Client: My target is a MoaD/ThiS family protein from Arcanobacterium, possibly just one domain of it. Where does my minibinder sit on it?

Target: MNIKIRYFASAAAAAGITEDTYALAENSTIATLIDAITTKHASLPNGSDLVRILGFSSFLLDGRHASSETIIPAGSVSIDVLPPFAGG

Starting binder: DLRLEEALEKALEEFKDEFSEEELEYAKELIELFKKVAEEYLEGKFKSEYEAKEAIYNAAEDFFSKYNLEANEAMQSFFIKLFAIFTEFLKENQ

In silico complex, binder last:
Amino acid sequence: MNIKIRYFASAAAAAGITEDTYALAENSTIATLIDAITTKHASLPNGSDLVRILGFSSFLLDGRHASSETIIPAGSVSIDVLPPFAGG
Amino acid sequence: DLRLEEALEKALEEFKDEFSEEELEYAKELIELFKKVAEEYLEGKFKSEYEAKEAIYNAAEDFFSKYNLEANEAMQSFFIKLFAIFTEFLKENQ
Repeated sequence: MNIKIRYFASAAAAAGITEDTYALAENSTIATLIDAITTKHASLPNGSDLVRILGFSSFLLDGRHASSETIIPAGSVSIDVLPPFAGG
Repeated sequence: DLRLEEALEKALEEFKDEFSEEELEYAKELIELFKKVAEEYLEGKFKSEYEAKEAIYNAAEDFFSKYNLEANEAMQSFFIKLFAIFTEFLKENQ
């Protein structure tokens, strides 16, 4: 299954891109996706910052809030990564 | 757009009991931010859905900073709910 990821704000800055695509097995969860992102970015600039940011970000699966245990539905899906607003 | 406006107001009703009177006024102002960006999107002011979403995220970030709402979990959750509604609006108006 092909998953389109869109990063916002500090997540985009840490990822170095605003959009990416991941191919995962059927019945993969948001947690599985996070592991795939972590693996890809392990050797990229700011990868540890991205992993940290993902840990407290909200994930919208086709416009619906998802938890780490949420199974990603089959077909073409989009996921938005939204860091929380952080104060000083 | 009446469908967007109705969905945003419904979200406020769902969160109403979690907000103080002051927080209700902030929540209404946040809804107005979403309405304004939605109007700009329909006027063709953004090149993509991503740009419109980025605009609303940035405006909301400034809003949260202005009113010191970053530690307010109910307001953060409310923003996510409104953002989800806005995402549906964009899909319906592509």

Consultant: It covers the target's strand residues R6, F8, S58, L60, D80 and L82, the loop around G63, and the tail around F85, mainly using its third and fourth helices. All structures and outcomes here are computed, not measured. Each variant is compared with the template, the best design so far.

Client: What does E70A+F79W+I80L do?

Consultant: It is predicted to be neutral, so the template stays. Binder W79 rests against target F85 as F79 does, but A70 only grazes the tail, and L80 keeps target S58 while losing H65 and L82. Binder Q76 also leaves F85. The contacts don't explain why these losses are tolerated.

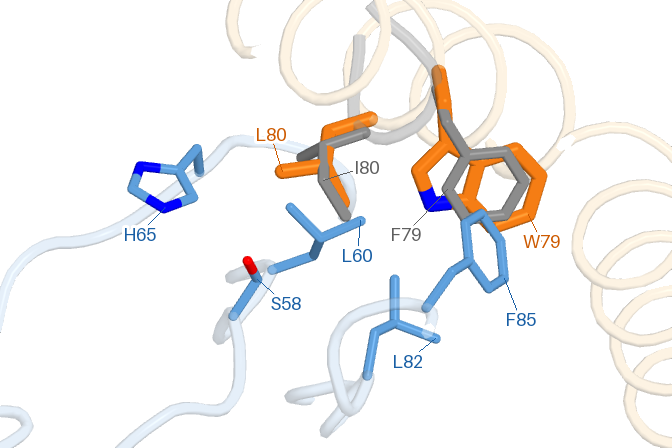
I80L and F79W near target S58, L82 and F85, with old side chains gray, new ones orange and target residues blue. Throughout, dashed lines are the polar contacts of just the one model drawn; only those that persist from model to model count as bonds in the text.

Client: And K53S+E70V+E88N?

Consultant: The prediction is deleterious. Binder K53 forms a salt bridge with target D80, which S53 trades for a hydrogen bond to target R6. V70 loses target A86, while N88 stays as peripheral as E88. Losing the charge pair may contribute, as may binder Q76 letting go of the tail.

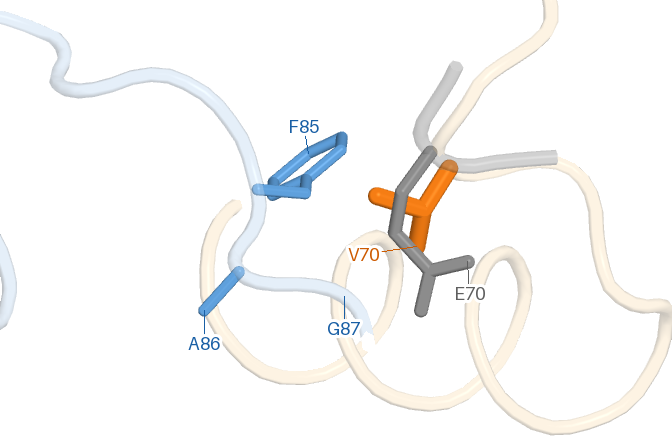
E70V beside target F85, A86 and G87.

Client: How about Y50R+E70D+E88K?

Consultant: These swaps are predicted to be deleterious. The ring of binder Y50 lies against target R6, F8 and T18. R50 keeps the hydrogen bond to the target Y7 backbone and adds one to T18, but leaves R6 and F8, so the flat ring may suit this patch better. D70 preserves the tail contacts, and K88 finds no lasting partner.

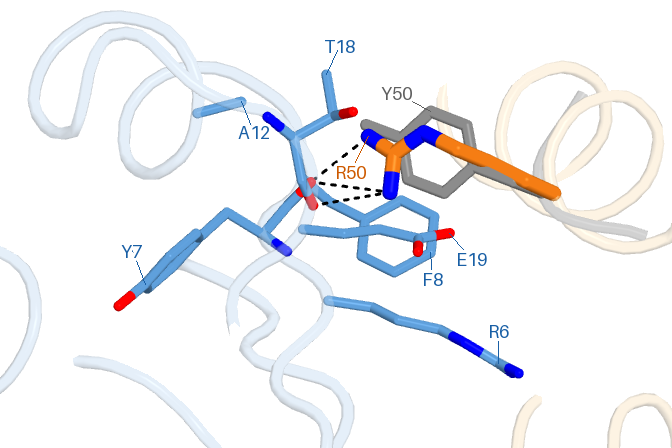
Y50R with target R6, Y7, F8 and T18.

Client: What happens with I80F+E88D?

Consultant: A deleterious effect is predicted. Binder F80 retains target S58 and L82 but loses H65, and the shorter D88 only skims target D62. The ring may fit less comfortably than isoleucine, though the contacts give no clear cause.

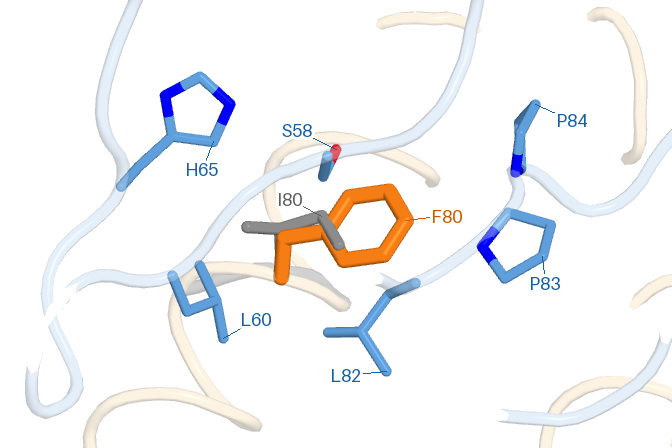
I80F among target S58, H65 and L82.

Client: Next is E49P+Y50M+I80V.

Consultant: This variant is predicted to be deleterious. Binder M50 still meets target R6 and F8, but loses T18 and, having no hydroxyl, the hydrogen bond to Y7. P49 gives up a faint contact with R6, and V80 reaches only target S58. I suspect the missing tyrosine, although no swap is isolated.

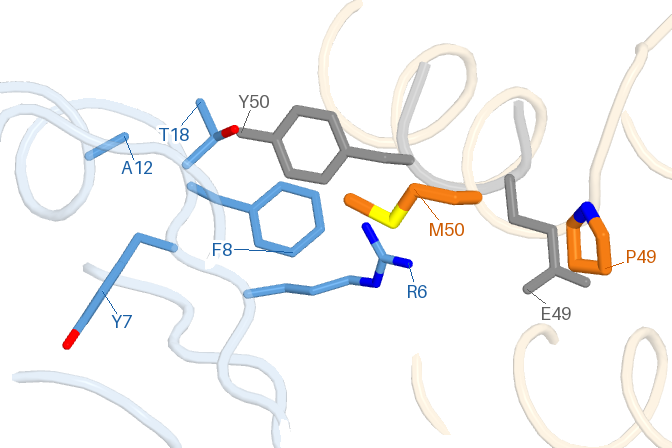
Y50M and E49P near target R6, Y7, F8 and T18.

Client: What about Y57E+F79Y+F83E?

Consultant: It is predicted to be strongly deleterious, with no reliable binding arrangement. In the template, binder Y57 covers target A9, L82, P83 and F85, F79 meets F85, and binder F83 covers F8, L60 and L82. Glutamates would put charges against this greasy surface, a likelier problem than the hydroxyl added at 79.

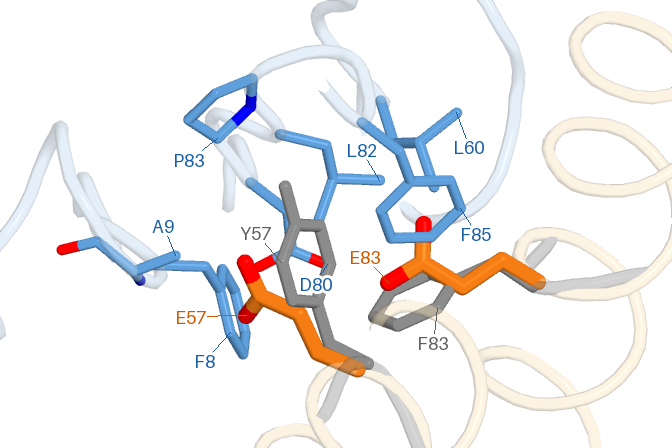
Y57E and F83E laid onto the template's pose, near target F8, L60, L82 and F85.

Client: And A60R+E70Q?

Consultant: Strongly deleterious is the prediction. Binder R60 still touches target F85, but Q70 hardly reaches it, binder Y57 and E61 lose it, and Q76 loses its hydrogen bond there. A long, charged arginine in place of alanine may crowd the pocket that holds this ring.

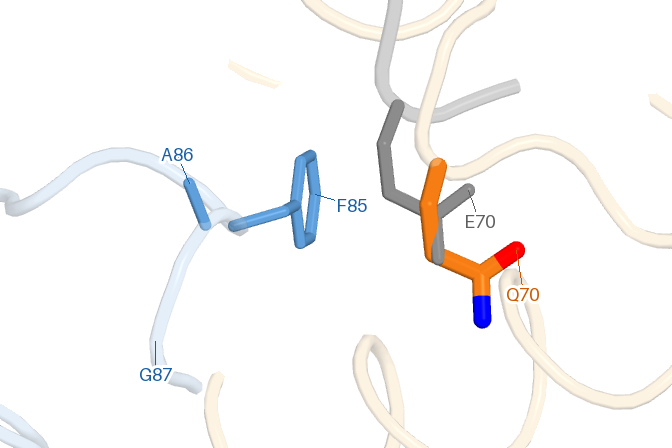
E70Q alongside target F85, A86 and G87.

Client: How does Q76Y+E88H fare?

Consultant: The pair is predicted to be neutral and is not carried forward. Binder Q76 hydrogen-bonds to the target F85 backbone. Y76 bonds to the L82 backbone instead and lies against P84 and F85, plausibly an even exchange. H88 loses only marginal contact with target D62 and G63.

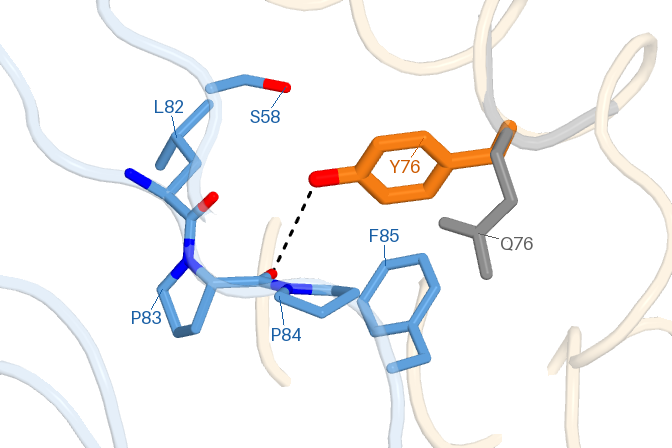
Q76Y with target L82, P84 and F85.

Client: What of Y57H+F83L+A84L?

Consultant: Together they are predicted to be strongly deleterious. Binder H57 keeps the hydrogen bond to the target P83 backbone but loses L82, while L83 keeps L82 and loses F8 and L60. Binder L84 gains target L60, G63 and R64, which apparently cannot make up for smaller side chains over the hydrophobic center.

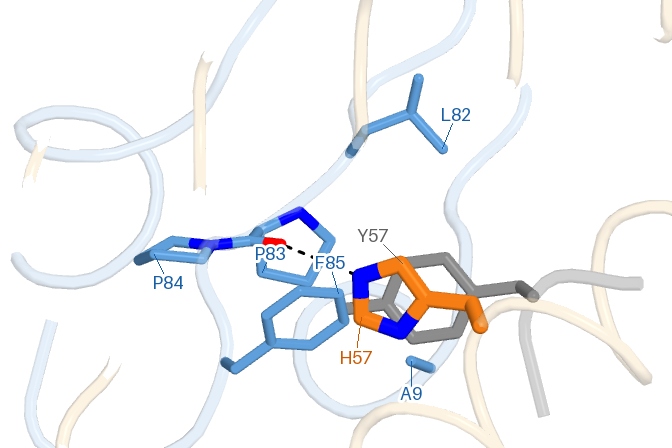
Y57H near target A9, L82, P83 and F85.

Client: Then E70N+F83R+A84D?

Consultant: The predicted effect is strongly deleterious, and the model settles on no dependable pose. Binder F83 and A84 face the region around target L60, where charged replacements would probably be costly to bury. N70 also alters a tail contact, so the blame cannot be divided.

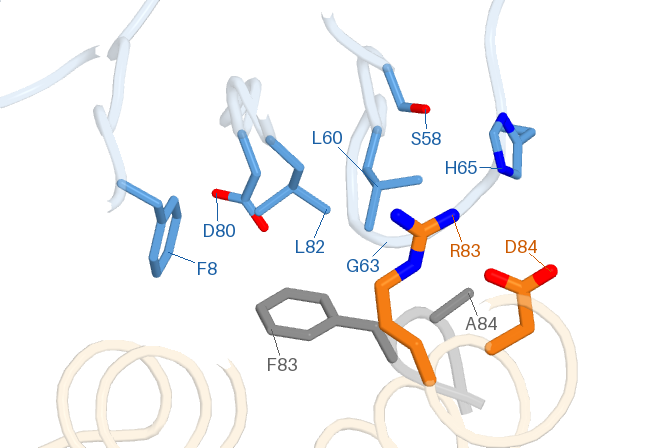
F83R and A84D by target F8, L60, G63 and L82.

Client: What do you expect from E49F+E61L+E70R?

Consultant: That set is predicted to be strongly deleterious. Binder F49 has no lasting target contact, L61 meets target F85 as E61 does, and R70 keeps F85 and A86 but loses G87. Such modest contact changes don't account for the size of the drop.

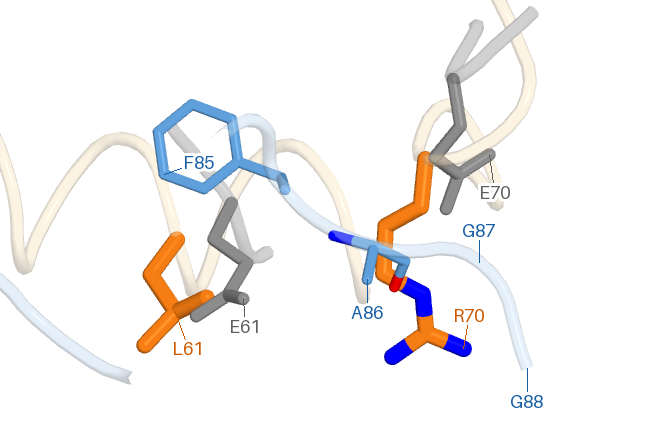
E70R and E61L around target F85, A86 and G87.

Client: And A60S+I80V+L90A?

Consultant: This one is predicted to be beneficial and becomes the template. Binder S60 stays small and keeps contact with target F85. V80 holds target S58 while releasing H65 and L82, and position 90 is off the interface before and after. Binder E49 gains a salt bridge with target R6. No swap can take sole credit, especially as I80V also appears in an earlier deleterious variant.

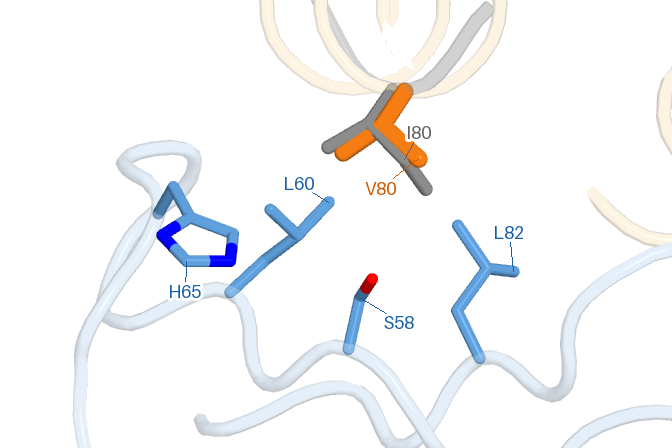
I80V facing target S58, L60, H65 and L82.

Client: What does E49W+Q76V+T87L do?

Consultant: It is predicted to be strongly deleterious, leaving no trustworthy pose. Tryptophan cannot form binder E49's salt bridge with target R6, and valine cannot supply Q76's hydrogen bond to the target F85 backbone. Leucine also adds bulk where binder T87 meets target G63. Any of these could contribute.

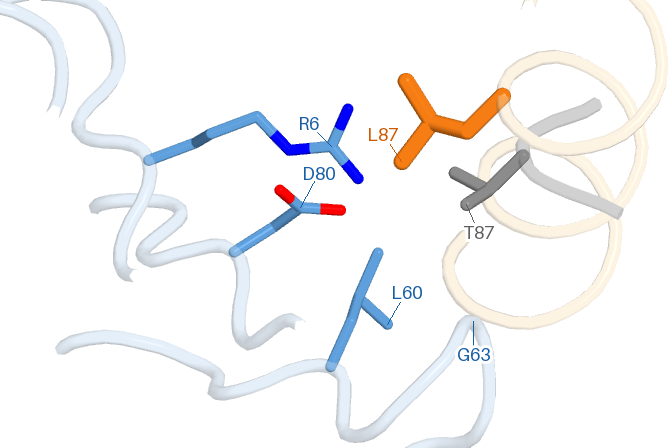
T87L near target L60, G63 and D80.

Client: How about E49P+E88R?

Consultant: The prediction is beneficial, and both swaps enter the template. Binder E88 only brushes target D62 and G63, whereas R88 hydrogen-bonds to the G63 backbone and lies against G63 and R64. Arginine's reach and hydrogen-bond donors suit this loop, apparently despite the like charge on R64. P49 gives up the salt bridge with target R6, and binder Y50 loses target Y7 and T18. R88 is the likelier source of the gain, but that is an inference.

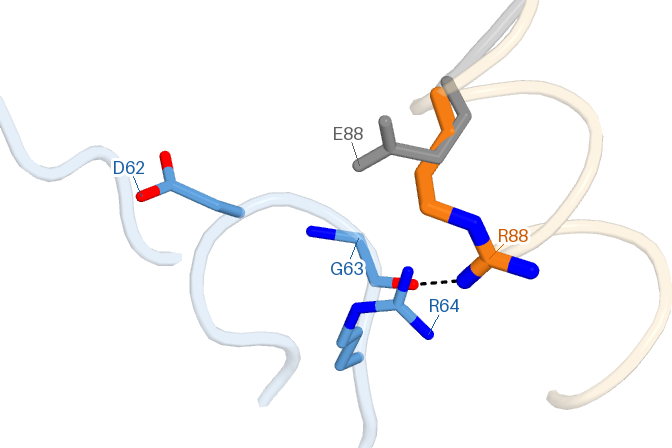
E88R beside target D62, G63 and R64.

Client: Next, S60R+F79G+T87V?

Consultant: These are predicted to be strongly deleterious. Binder G79 has no side chain to offer target F85, and glycine tends to weaken a helix. R60 again puts a bulky charge next to that ring. V87 keeps target G63, though binder R88 slips off target R64. Damage to the F85 pocket seems the likeliest cause.

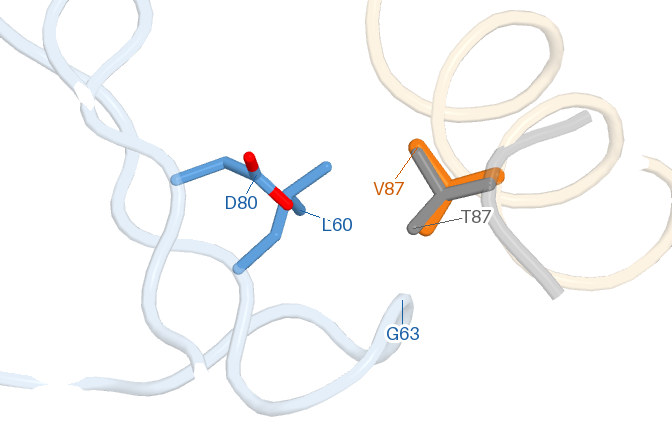
T87V with target L60, G63 and D80.

Client: And K53A+E54M+F83R?

Consultant: A strongly deleterious result is predicted. Binder A53 loses the salt bridge with target D80, and R83 takes it over, keeping L60 and L82 but losing F8. M54 moves from grazing target F8 to resting on it. Relocating the charge pair apparently does not compensate for losing the aromatic ring at 83.

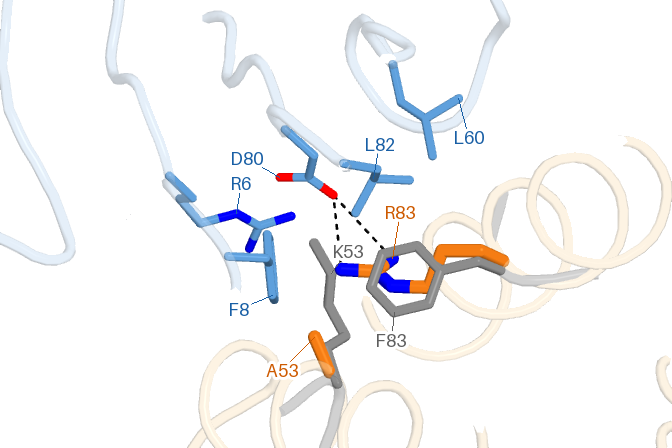
F83R and K53A among target F8, L60, D80 and L82.

Client: What about F46Y+E54T+Y57F?

Consultant: It is predicted to be beneficial, so all three join the template. Binder F57 lacks tyrosine's hydrogen bond to the target P83 backbone, but nestles against P83 as well as F8, A9, L82 and F85. That suggests the ring matters more than the hydroxyl. Position 46 stays off the interface, and T54, like E54, only skims target F8. Binder Y50 also regains target Y7 and T18, so the credit remains uncertain.

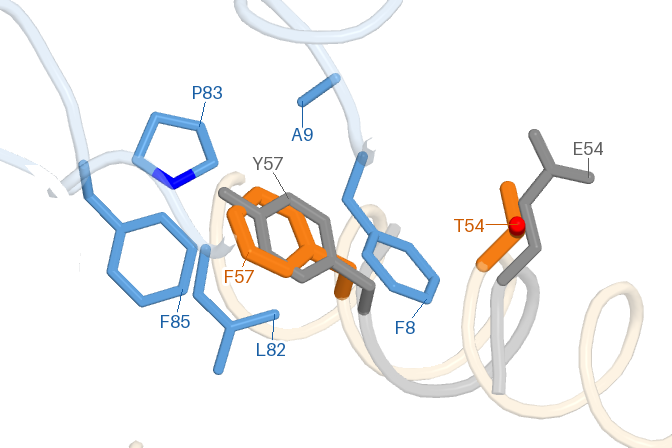
Y57F and E54T near target F8, A9, L82, P83 and F85.

Client: How does E61A+F63L+T87V fare?

Consultant: The combination is predicted to be deleterious. Binder A61 scarcely reaches target F85, and binder S60 and E70 lose it too. V87 keeps target G63, while binder L63, like F63, makes no lasting target contact. A looser hold on the tail may outweigh new contacts, including a salt bridge from binder K91 to target D62.

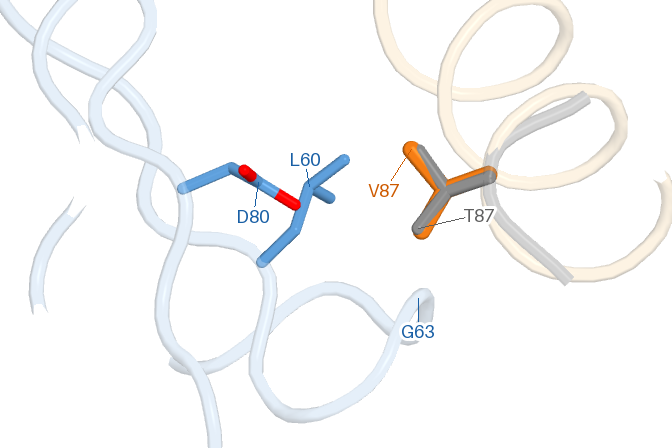
T87V next to target L60, G63 and D80.

Client: And T54K+F64E?

Consultant: This pair is predicted to be strongly deleterious. Binder E64 keeps target F85 and adds a hydrogen bond to the A86 backbone, but binder F57, S60 and E61 all lose F85, even as Y26 and M75 pick it up. K54, like T54, hardly meets target F8. Replacing an aromatic wall with a charge probably reshapes the pocket.

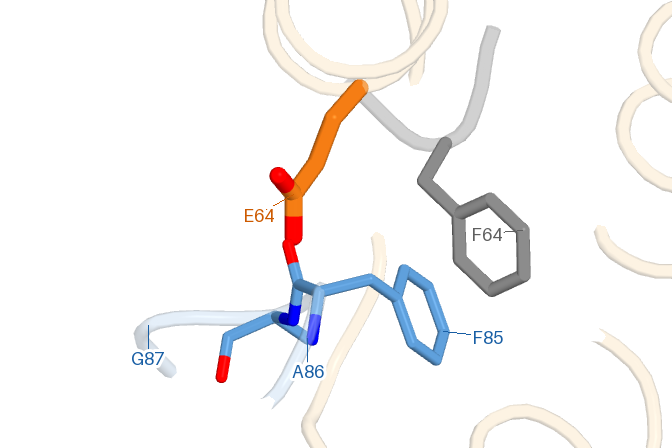
F64E by target F85, A86 and G87.

Client: Which design is best overall?

Consultant: The template carrying F46Y+E49P+E54T+Y57F+A60S+I80V+E88R+L90A. It is predicted to bind far better than the start, with a confidently modelled interface.

Its sequence: DLRLEEALEKALEEFKDEFSEEELEYAKELIELFKKVAEEYLEGKYKSPYEAKTAIFNASEDFFSKYNLEANEAMQSFFVKLFAIFTRFAKENQ

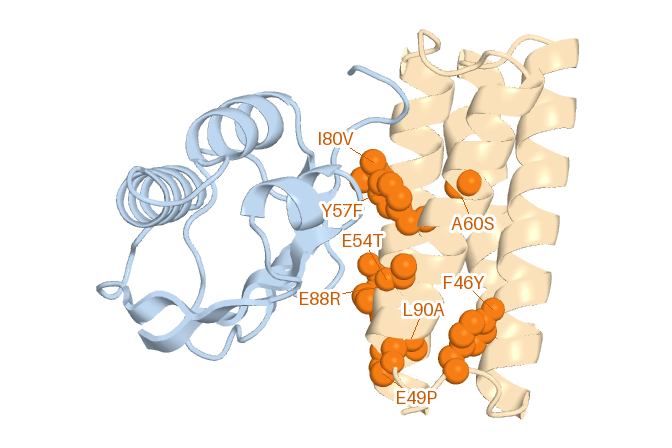
The whole final complex, with the target pale blue, the binder pale orange and side chains that differ from the start as orange spheres.

Client: So what does this target want from a binder?

Consultant: The predictions favor phenylalanines at binder 57 and 83, covering the hydrophobic surface formed by target F8, A9, L60 and L82. They also favor a pocket for target F85, with aromatic walls at binder 64 and 79, a small residue at 60, and E61 and E70 alongside. At binder 76, glutamine or tyrosine can hydrogen-bond to the target backbone.

Around that center, they favor binder Y50 against target R6 and F8, K53 paired with target D80, a compact aliphatic residue at binder 80, and T87 and R88 on the target G63 loop.

They disfavor charges at binder 57, 64 and 83, arginine at 60, and glycine at 79. Since swaps always come in groups, these preferences are inferences, but a new polar contact repeatedly fails to rescue a variant that gives up a central aromatic ring.